Biochemist: The target is a DUF3343 domain-containing protein from Clostridia, possibly just one domain of it: MSIRYNLYITFPSIHDVLAMEKALKSVRDTSIRFEIVPTPQSLTKSCSSCIKTDEQNKGAILEIARKTHIPVTGVYLMEDKFS

The starting binder is a 117-residue nanobody: QVQLQESGGGLVQPGGSLRLSCAASGSTSRIAIMGWYRQAPGKQRELVAAINSRGNPDYADSVKGRFTISRDNAKNTVYLQMNSLKPEDTAVYYCTAILRRYGEYYWGQGTQVTVSS

Backbone model:
């Protein structure tokens, strides 16, 4: 069973999560897949919702956040234990 | 596909209360966030309150302490209890559901809330 890693990006508020969602949907590269999920409990110092994505999207997502001036409180690589 | 049905709007005097309801049907297991936006004439639509699948609420600063969002998971329904209403709260209130994947938005048809003496 392979270990899969996911990138969790946390934000100060729900407004920032939704702004990031809007920015990601505006990108013409449709290979950026993401989900809005409850923030893992170990990371709850930020907004209670966050963005979960594939680790390979880290660079693209951080660049989008920087260009659109969306504040990020954290970027975490977390192991998924799965199937 | 998600369908949203709002109810509970109306006319109320300043200081009064209203409770909005939004029932979701269809592919409701895919919903990450349910919430309420409002839009007053000539203004941009603004987020009022949101609640995630874990039940954690978030509020706009302008409504904190006056509005409470809650959800009934068994009925796939969210409620917005609006207390201490002000004329500034007059708007069309839209229920929204935001899906996990790509954050697709679904919107209700809107319900009018009017706060006037």

With each chain numbered sequentially, where do they meet?

Structural biologist: The site includes a target helix carrying Ile14, His15, Leu18, Glu21 and Lys25, a strand with flanking loops from Arg33 to Thr39, and Ser48 and Ser49. The nanobody covers it with its three binding loops, CDR1 to CDR3, and framework Leu47. All structures here are computed, and every effect on binding is a judgment drawn from a modelled interface, not a measurement.

Biochemist: What happens with the binder mutations Ala32→Thr and Arg100→Leu?

Structural biologist: Ala32 in CDR1 rests against target Ile36, while Arg100 in CDR3 lies against target Glu35 and pairs its backbone with that of Ile36. The variant is a far poorer predicted binder and is dropped. It has no reliable placement on the target, so the contacts cannot show which mutation is responsible.

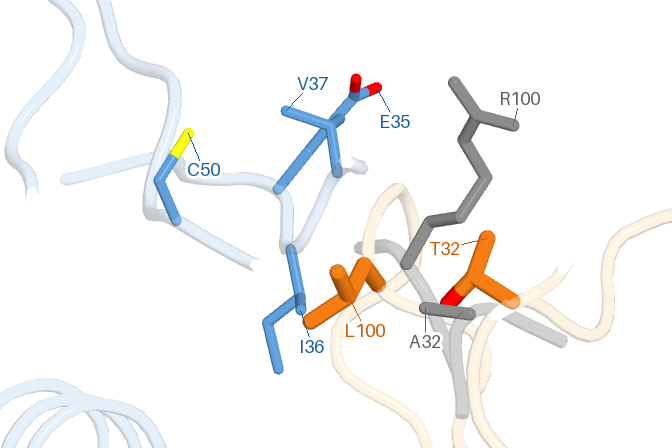
Arg100→Leu and Ala32→Thr laid onto the earlier pose, with old side chains gray, new ones orange and target residues, including Glu35 and Ile36, blue. Here and below, any dashes link polar atoms that lie close in one sampled model; the text counts only contacts that most of the models share.

Biochemist: How about Ser53→Asn, Arg54→Tyr, Ile98→Thr and Arg100→Lys?

Structural biologist: In CDR2, Ser53 grazes target Pro38, and Arg54 leans on that proline while hydrogen-bonding to the Thr39 backbone. In CDR3, Ile98 meets target Leu18 and Arg100 holds the strand. Together the mutations are predicted to weaken binding greatly. No dependable pose emerges, though losing both a hydrogen-bond donor and hydrophobic bulk may contribute.

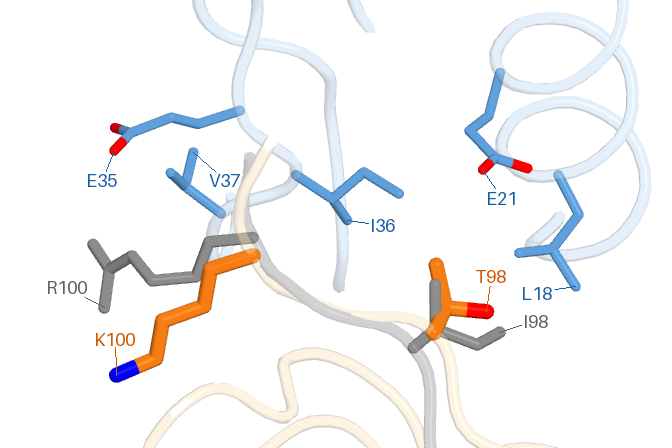
Arg100→Lys and Ile98→Thr beside target Leu18, Glu35 and Ile36.

Biochemist: And Ala32→Trp, Arg54→Leu, Asp58→Asn and Arg100→Tyr?

Structural biologist: Ala32, Arg54 and Arg100 line the target strand, and Asp58 in CDR2 touches target Ile14 and hydrogen-bonds to Ser48. This variant is expected to be a much weaker binder. Its position is uncertain, so crowding by a tryptophan in alanine's space is only one possible cause.

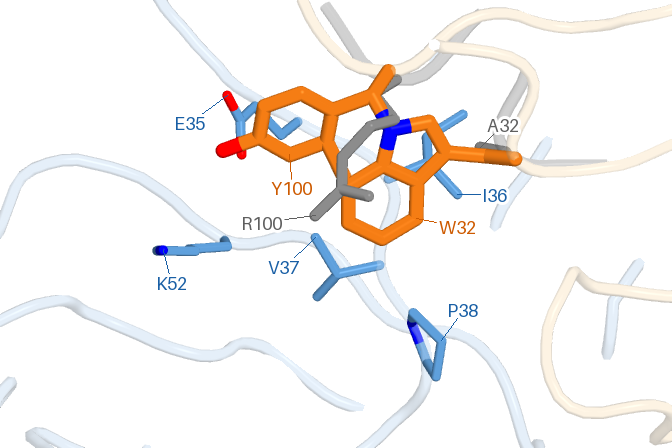
Arg100→Tyr and Ala32→Trp overlaid on the earlier pose, near target Glu35, Ile36 and Pro38.

Biochemist: What do Arg101→Lys and Gly103→Tyr do in CDR3?

Structural biologist: Arg101 forms a salt bridge with target Glu35, close to the like-charged target Arg33. Gly103 just brushes target Glu21, Lys25, Phe34 and Ile36. The pair is predicted to diminish binding sharply, leaving no convincing pose. Glycine sits between the target's helix and strand, where a ring may not fit, but the lysine could matter too.

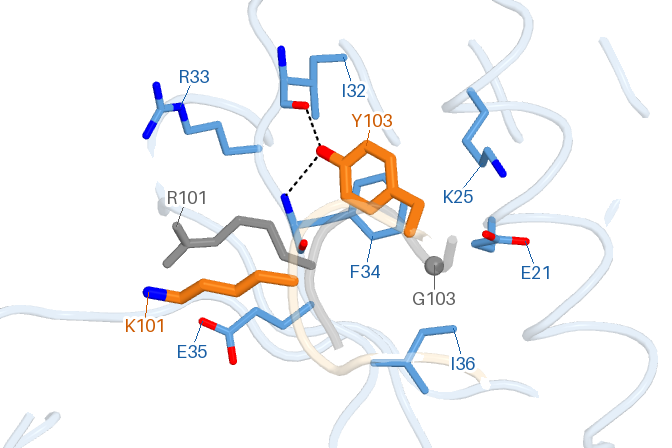
Gly103→Tyr and Arg101→Lys with target Lys25, Arg33, Phe34 and Glu35.

Biochemist: What about Asn56→Arg, Ile98→Pro, Tyr102→Thr and Tyr105→Ile?

Structural biologist: Asn56 in CDR2 touches target Ser48. In CDR3, Ile98 and Tyr105 meet target Leu18 and Glu21, respectively, and Tyr102 covers target Arg33 and Phe34, pairing backbones with the latter. The result is a much poorer predicted binder without a settled pose. Proline might distort CDR3, which also loses two aromatic rings.

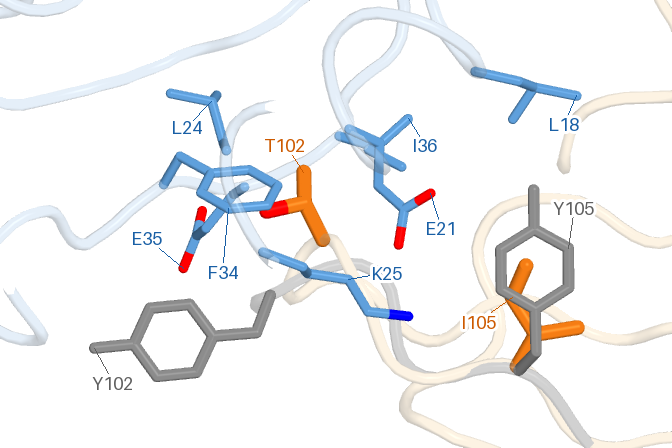
Tyr102→Thr and Tyr105→Ile placed on the earlier pose, near target Glu21 and Phe34.

Biochemist: Suppose the mutations are Arg54→Ser, Arg100→Leu, Arg101→Lys and Tyr102→His.

Structural biologist: The original residues all sit along the target stretch from Arg33 to Thr39. Replacing them is predicted to weaken binding severely. The new contacts cannot be trusted, but disturbing both ends of that stretch at once may remove too much support.

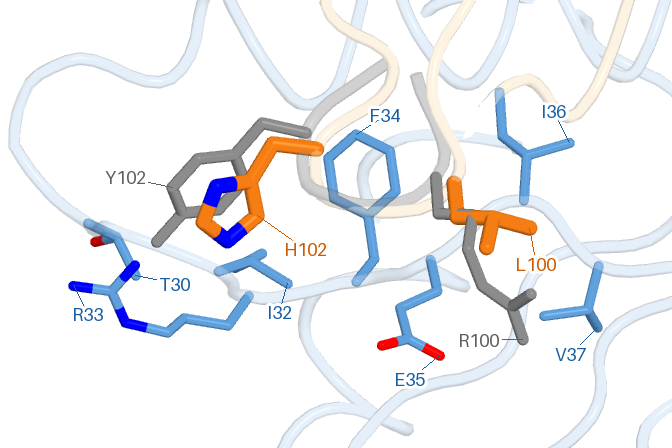
Tyr102→His and Arg100→Leu along target Arg33 to Val37.

Biochemist: And Asp58→Phe, Arg100→Lys, Tyr102→Ser and Tyr105→Ser?

Structural biologist: Asp58 contacts target Ile14 and Ser48, Arg100 and Tyr102 bond to the target backbone, and Tyr105 meets target Glu21. A far weaker binder is expected, with no clear docking position. Small serines may leave the tyrosines' surfaces uncovered, although no mutation is isolated.

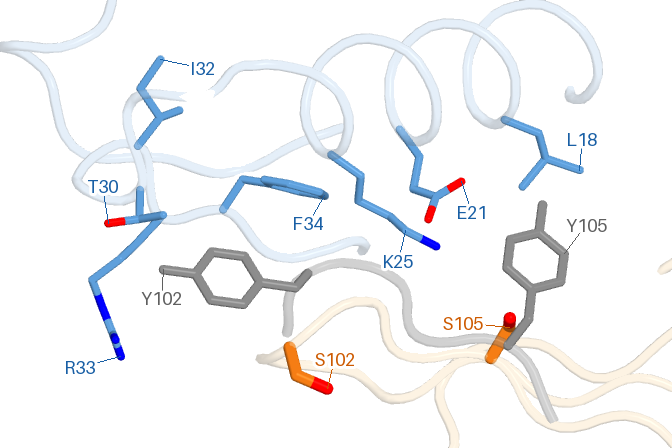
Tyr102→Ser and Tyr105→Ser superimposed on the earlier pose, with target Glu21, Arg33 and Phe34.

Biochemist: How do Thr28→Val, Tyr102→Arg, Gly103→Ala and Tyr105→His fare?

Structural biologist: Thr28 in CDR1 makes no lasting contact, while the others face the target around Glu21 and Phe34. Predicted binding is about unchanged, so the starting design remains the current lead. Arg102 only skims the target, but Ala103 nestles against target Glu21 and Phe34 and bonds through its backbone to Lys25. His105 hydrogen-bonds to Glu21, and contacts appear at target Ile14. Gains and losses may cancel.

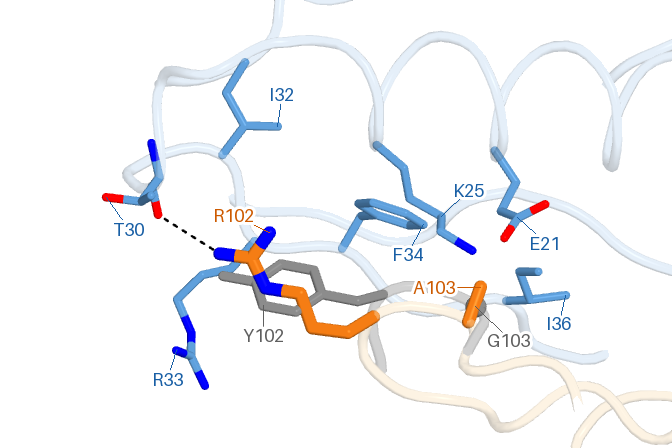
Tyr102→Arg and Gly103→Ala with target Glu21, Lys25 and Phe34.

Biochemist: What does Arg100→Leu do alone?

Structural biologist: Arg100 lies against target Glu35 and bonds to the Ile36 backbone. The mutation is predicted to diminish binding and is not kept. The backbone bond survives and binder Asn52 gains contact with target Pro38, but the Glu35 contact goes. In this setting, a positive side chain probably suits that acidic neighbour better.

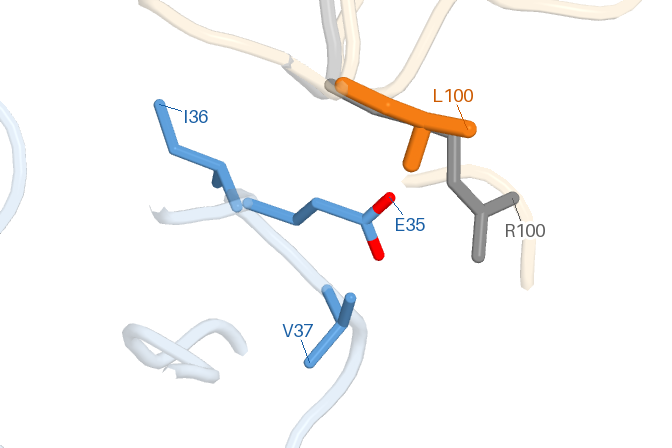
Arg100→Leu beside target Glu35, Ile36 and Val37.

Biochemist: And Asn56→Leu alone?

Structural biologist: Asn56 rests on target Ser48. The variant is expected to bind about equally well, and the current lead stands. Leucine makes the same contact, suggesting that the amide adds little there.

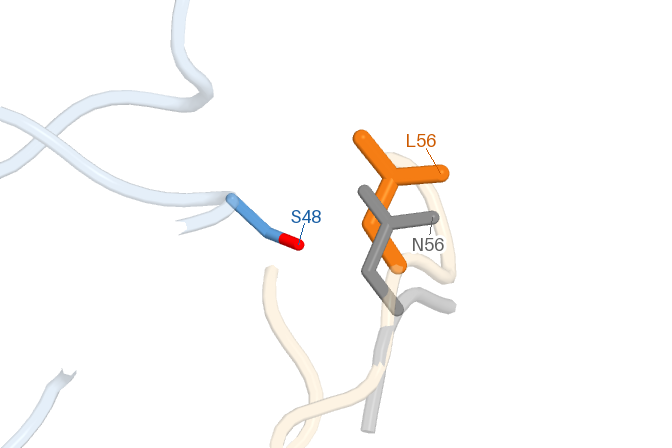
Asn56→Leu next to target Ser48.

Biochemist: What about Ile33→Trp, Asn56→Gln, Tyr102→His and Gly103→Glu?

Structural biologist: Ile33 in CDR1 touches target Ile36, Asn56 meets target Ser48, and Tyr102 and Gly103 sit by target Phe34. This combination is a far poorer predicted binder and finds no credible pose. Added bulk at binder positions 33 and 103 could be responsible, as could a negative charge near target Glu21.

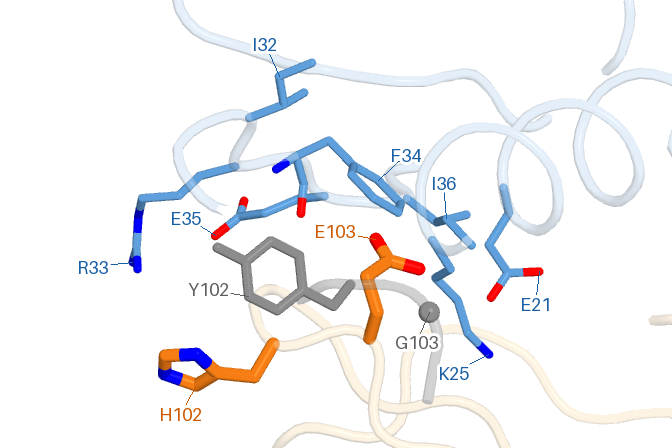
Gly103→Glu and Tyr102→His laid over the earlier pose, near target Glu21, Lys25 and Phe34.

Biochemist: How does Gly103→Leu compare with the current lead?

Structural biologist: Glycine makes only glancing contact with the target's helix and strand. Leucine is predicted to weaken binding, so glycine stays. The new side chain presses against target Glu21, Lys25 and Phe34, but binder Tyr102 loses its contact with target Arg33. Filling this space so fully may shift the loop.

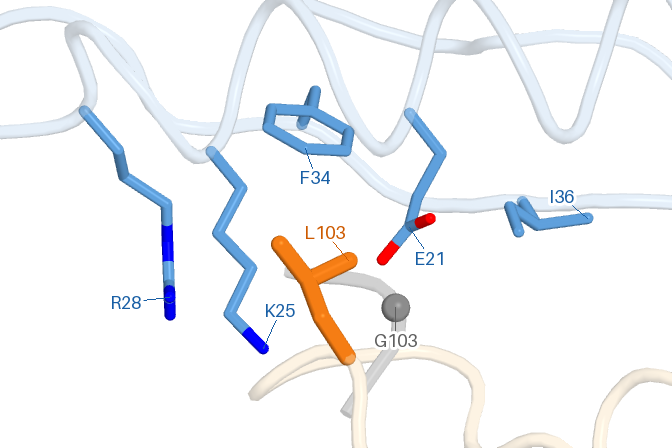
Gly103→Leu among target Glu21, Lys25 and Phe34.

Biochemist: What about Tyr102→Arg with Tyr105→Arg?

Structural biologist: Tyr102 covers target Arg33 and Phe34, and Tyr105 leans on target Glu21. This variant is a better predicted binder and becomes the current lead. Arg102 keeps the packing and backbone bond with Phe34 and adds a hydrogen bond to the backbone of target Ile32. Arg105 forms a salt bridge with Glu21, despite target Lys25 nearby. Either new polar interaction could explain the gain.

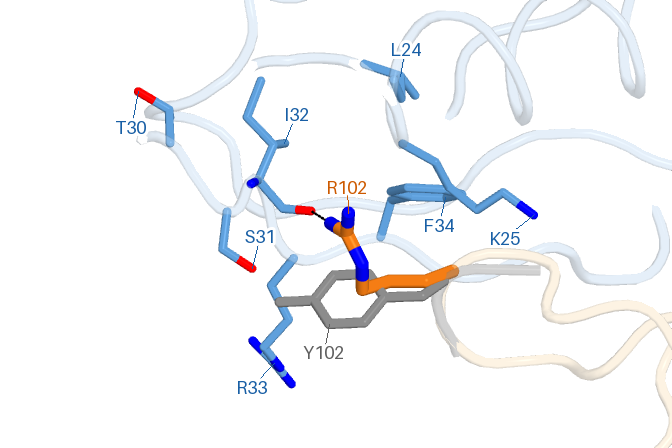
Tyr102→Arg beside target Ile32, Arg33 and Phe34.

Biochemist: And Ala32→Thr on that background?

Structural biologist: Ala32 simply rests against target Ile36. The mutation is predicted to strengthen binding and is carried forward. Threonine preserves the packing and adds a hydrogen bond to the Ile36 backbone, a plausible benefit of a small side chain bearing a hydroxyl. CDR2 also trades some contacts with target Ser48 for Cys47.

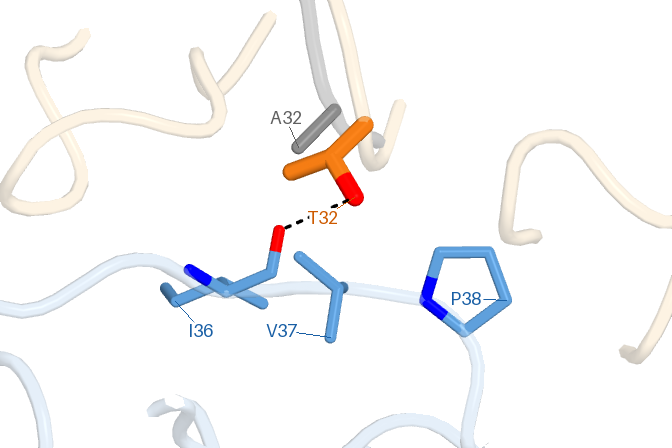
Ala32→Thr with target Ile36, Val37 and Pro38.

Biochemist: What follows from Ile33→Lys, Asn56→Asp, Asp58→Gln and Arg105→Ile?

Structural biologist: In the current lead, Ile33 lightly touches target Ile14, Leu18, Ile36 and Ser49. Asn56 and Asp58 bond to the backbones of target Cys47 and His15, respectively, and Arg105 pairs with target Glu21. The variant is expected to be a far weaker binder and is discarded. Its pose is unresolved, but a charge among hydrophobic residues and a lost salt bridge are both suspects.

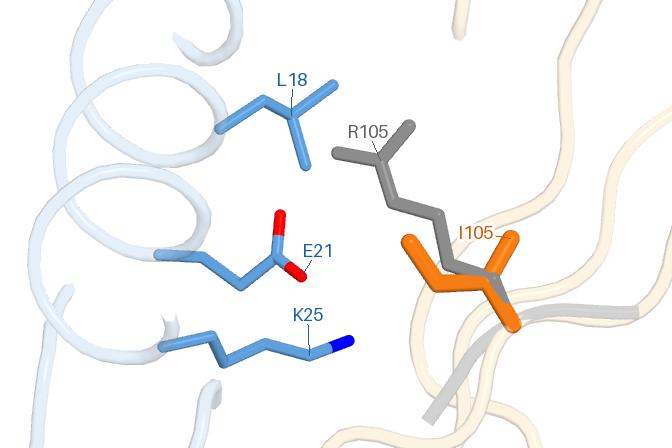
Arg105→Ile set onto the earlier pose, with target Leu18, Glu21 and Lys25.

Biochemist: How about Thr28→Val, Ser53→Glu, Arg100→Leu and Gly103→Ala?

Structural biologist: Thr28 has no stable contact, and Ser53 grazes target Pro38. Arg100 now forms a salt bridge with target Glu35 and bonds to the Ile36 backbone, but lies near target Lys52. The Gly103 backbone bonds to target Lys25. The set is predicted to boost binding, and all four mutations enter the current lead.

Val28 still lacks a steady partner. Glu53 settles against target Pro38, Leu100 against Glu35, and Ala103 against Phe34 while keeping the Lys25 bond. Binder Ile33 and Ile98 close onto target Ile36. Better packing may outweigh the polar bonds lost at binder positions 100 and 102, but no single mutation can take the credit.

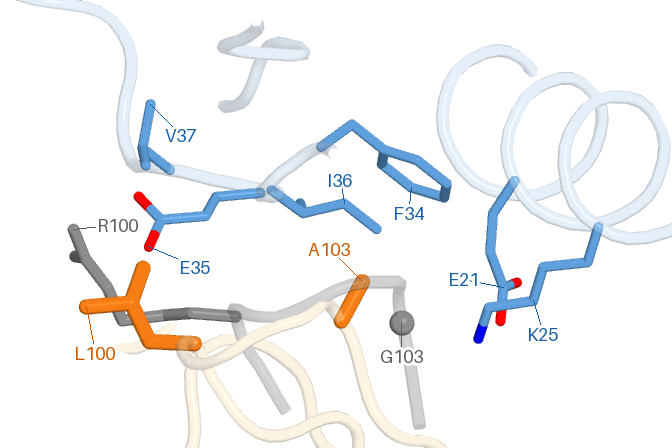
Arg100→Leu and Gly103→Ala with target Lys25, Phe34 and Glu35.

Biochemist: What does Ile33→Leu do?

Structural biologist: Ile33 sits against target Ile36. The swap is predicted to diminish binding drastically, so isoleucine stays. With no trustworthy pose, the contacts offer no explanation. Since the two side chains differ only in branching, shape seems to matter here beyond hydrophobicity.

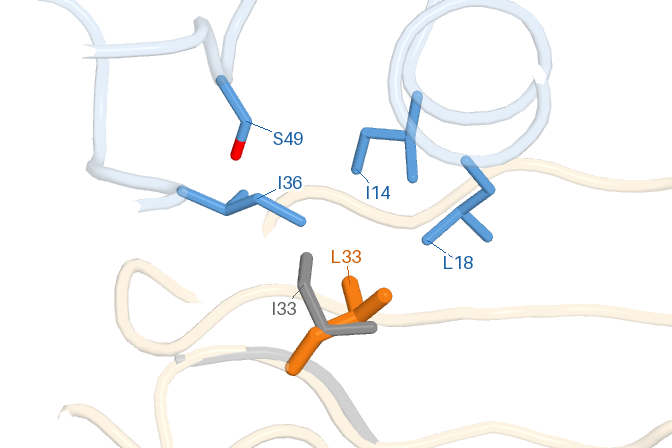
Ile33→Leu overlaid on the earlier pose, among target Ile14, Leu18, Ile36 and Ser49.

Biochemist: Which design comes out best overall?

Structural biologist: The one carrying Thr28→Val, Ala32→Thr, Ser53→Glu, Arg100→Leu, Tyr102→Arg, Gly103→Ala and Tyr105→Arg. It is a far better predicted binder than the start, with a confidently modelled interface.

Its sequence is: QVQLQESGGGLVQPGGSLRLSCAASGSVSRITIMGWYRQAPGKQRELVAAINERGNPDYADSVKGRFTISRDNAKNTVYLQMNSLKPEDTAVYYCTAILLRRAERYWGQGTQVTVSS

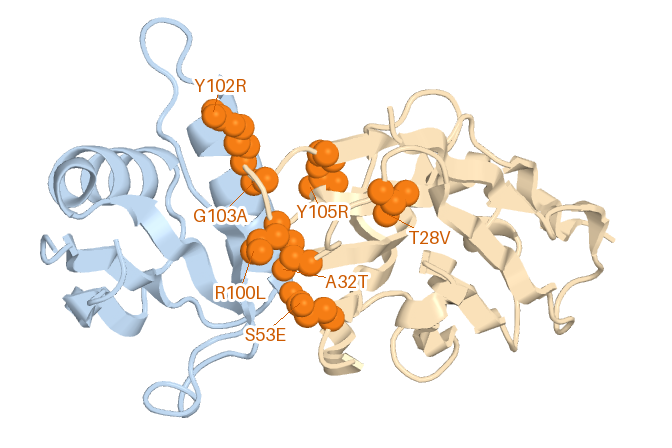
The final complex, with the target pale blue, the binder pale orange and side chains that differ from the start as orange spheres.

Biochemist: So what does this target want from a binder?

Structural biologist: The predictions favor close packing around target Ile36, supplied by binder Thr32, Ile33 and Ile98, with the threonine also bonding to its backbone. In CDR2 they favor retaining hydrogen-bonding side chains: Asn52 for target Ser48 and Ser49, Arg54 for target Thr39, and Asp58 for target Ser13 and His15. Binder Glu53 and Arg54 cover target Pro38, and framework Leu47 covers target His15 and Leu18.

In CDR3, arginines at 102 and 105 are favored as a pair, though only the salt bridge from Arg105 to target Glu21 persists. Binder position 103 suits something small, glycine or alanine. Leucine at 100 depends on context: it is unfavorable alone in the starting design, yet present in the best one.

The predictions argue against leucine at binder positions 33 or 103 and, less specifically, against replacing several established contact residues at once, which usually leaves no reliable pose.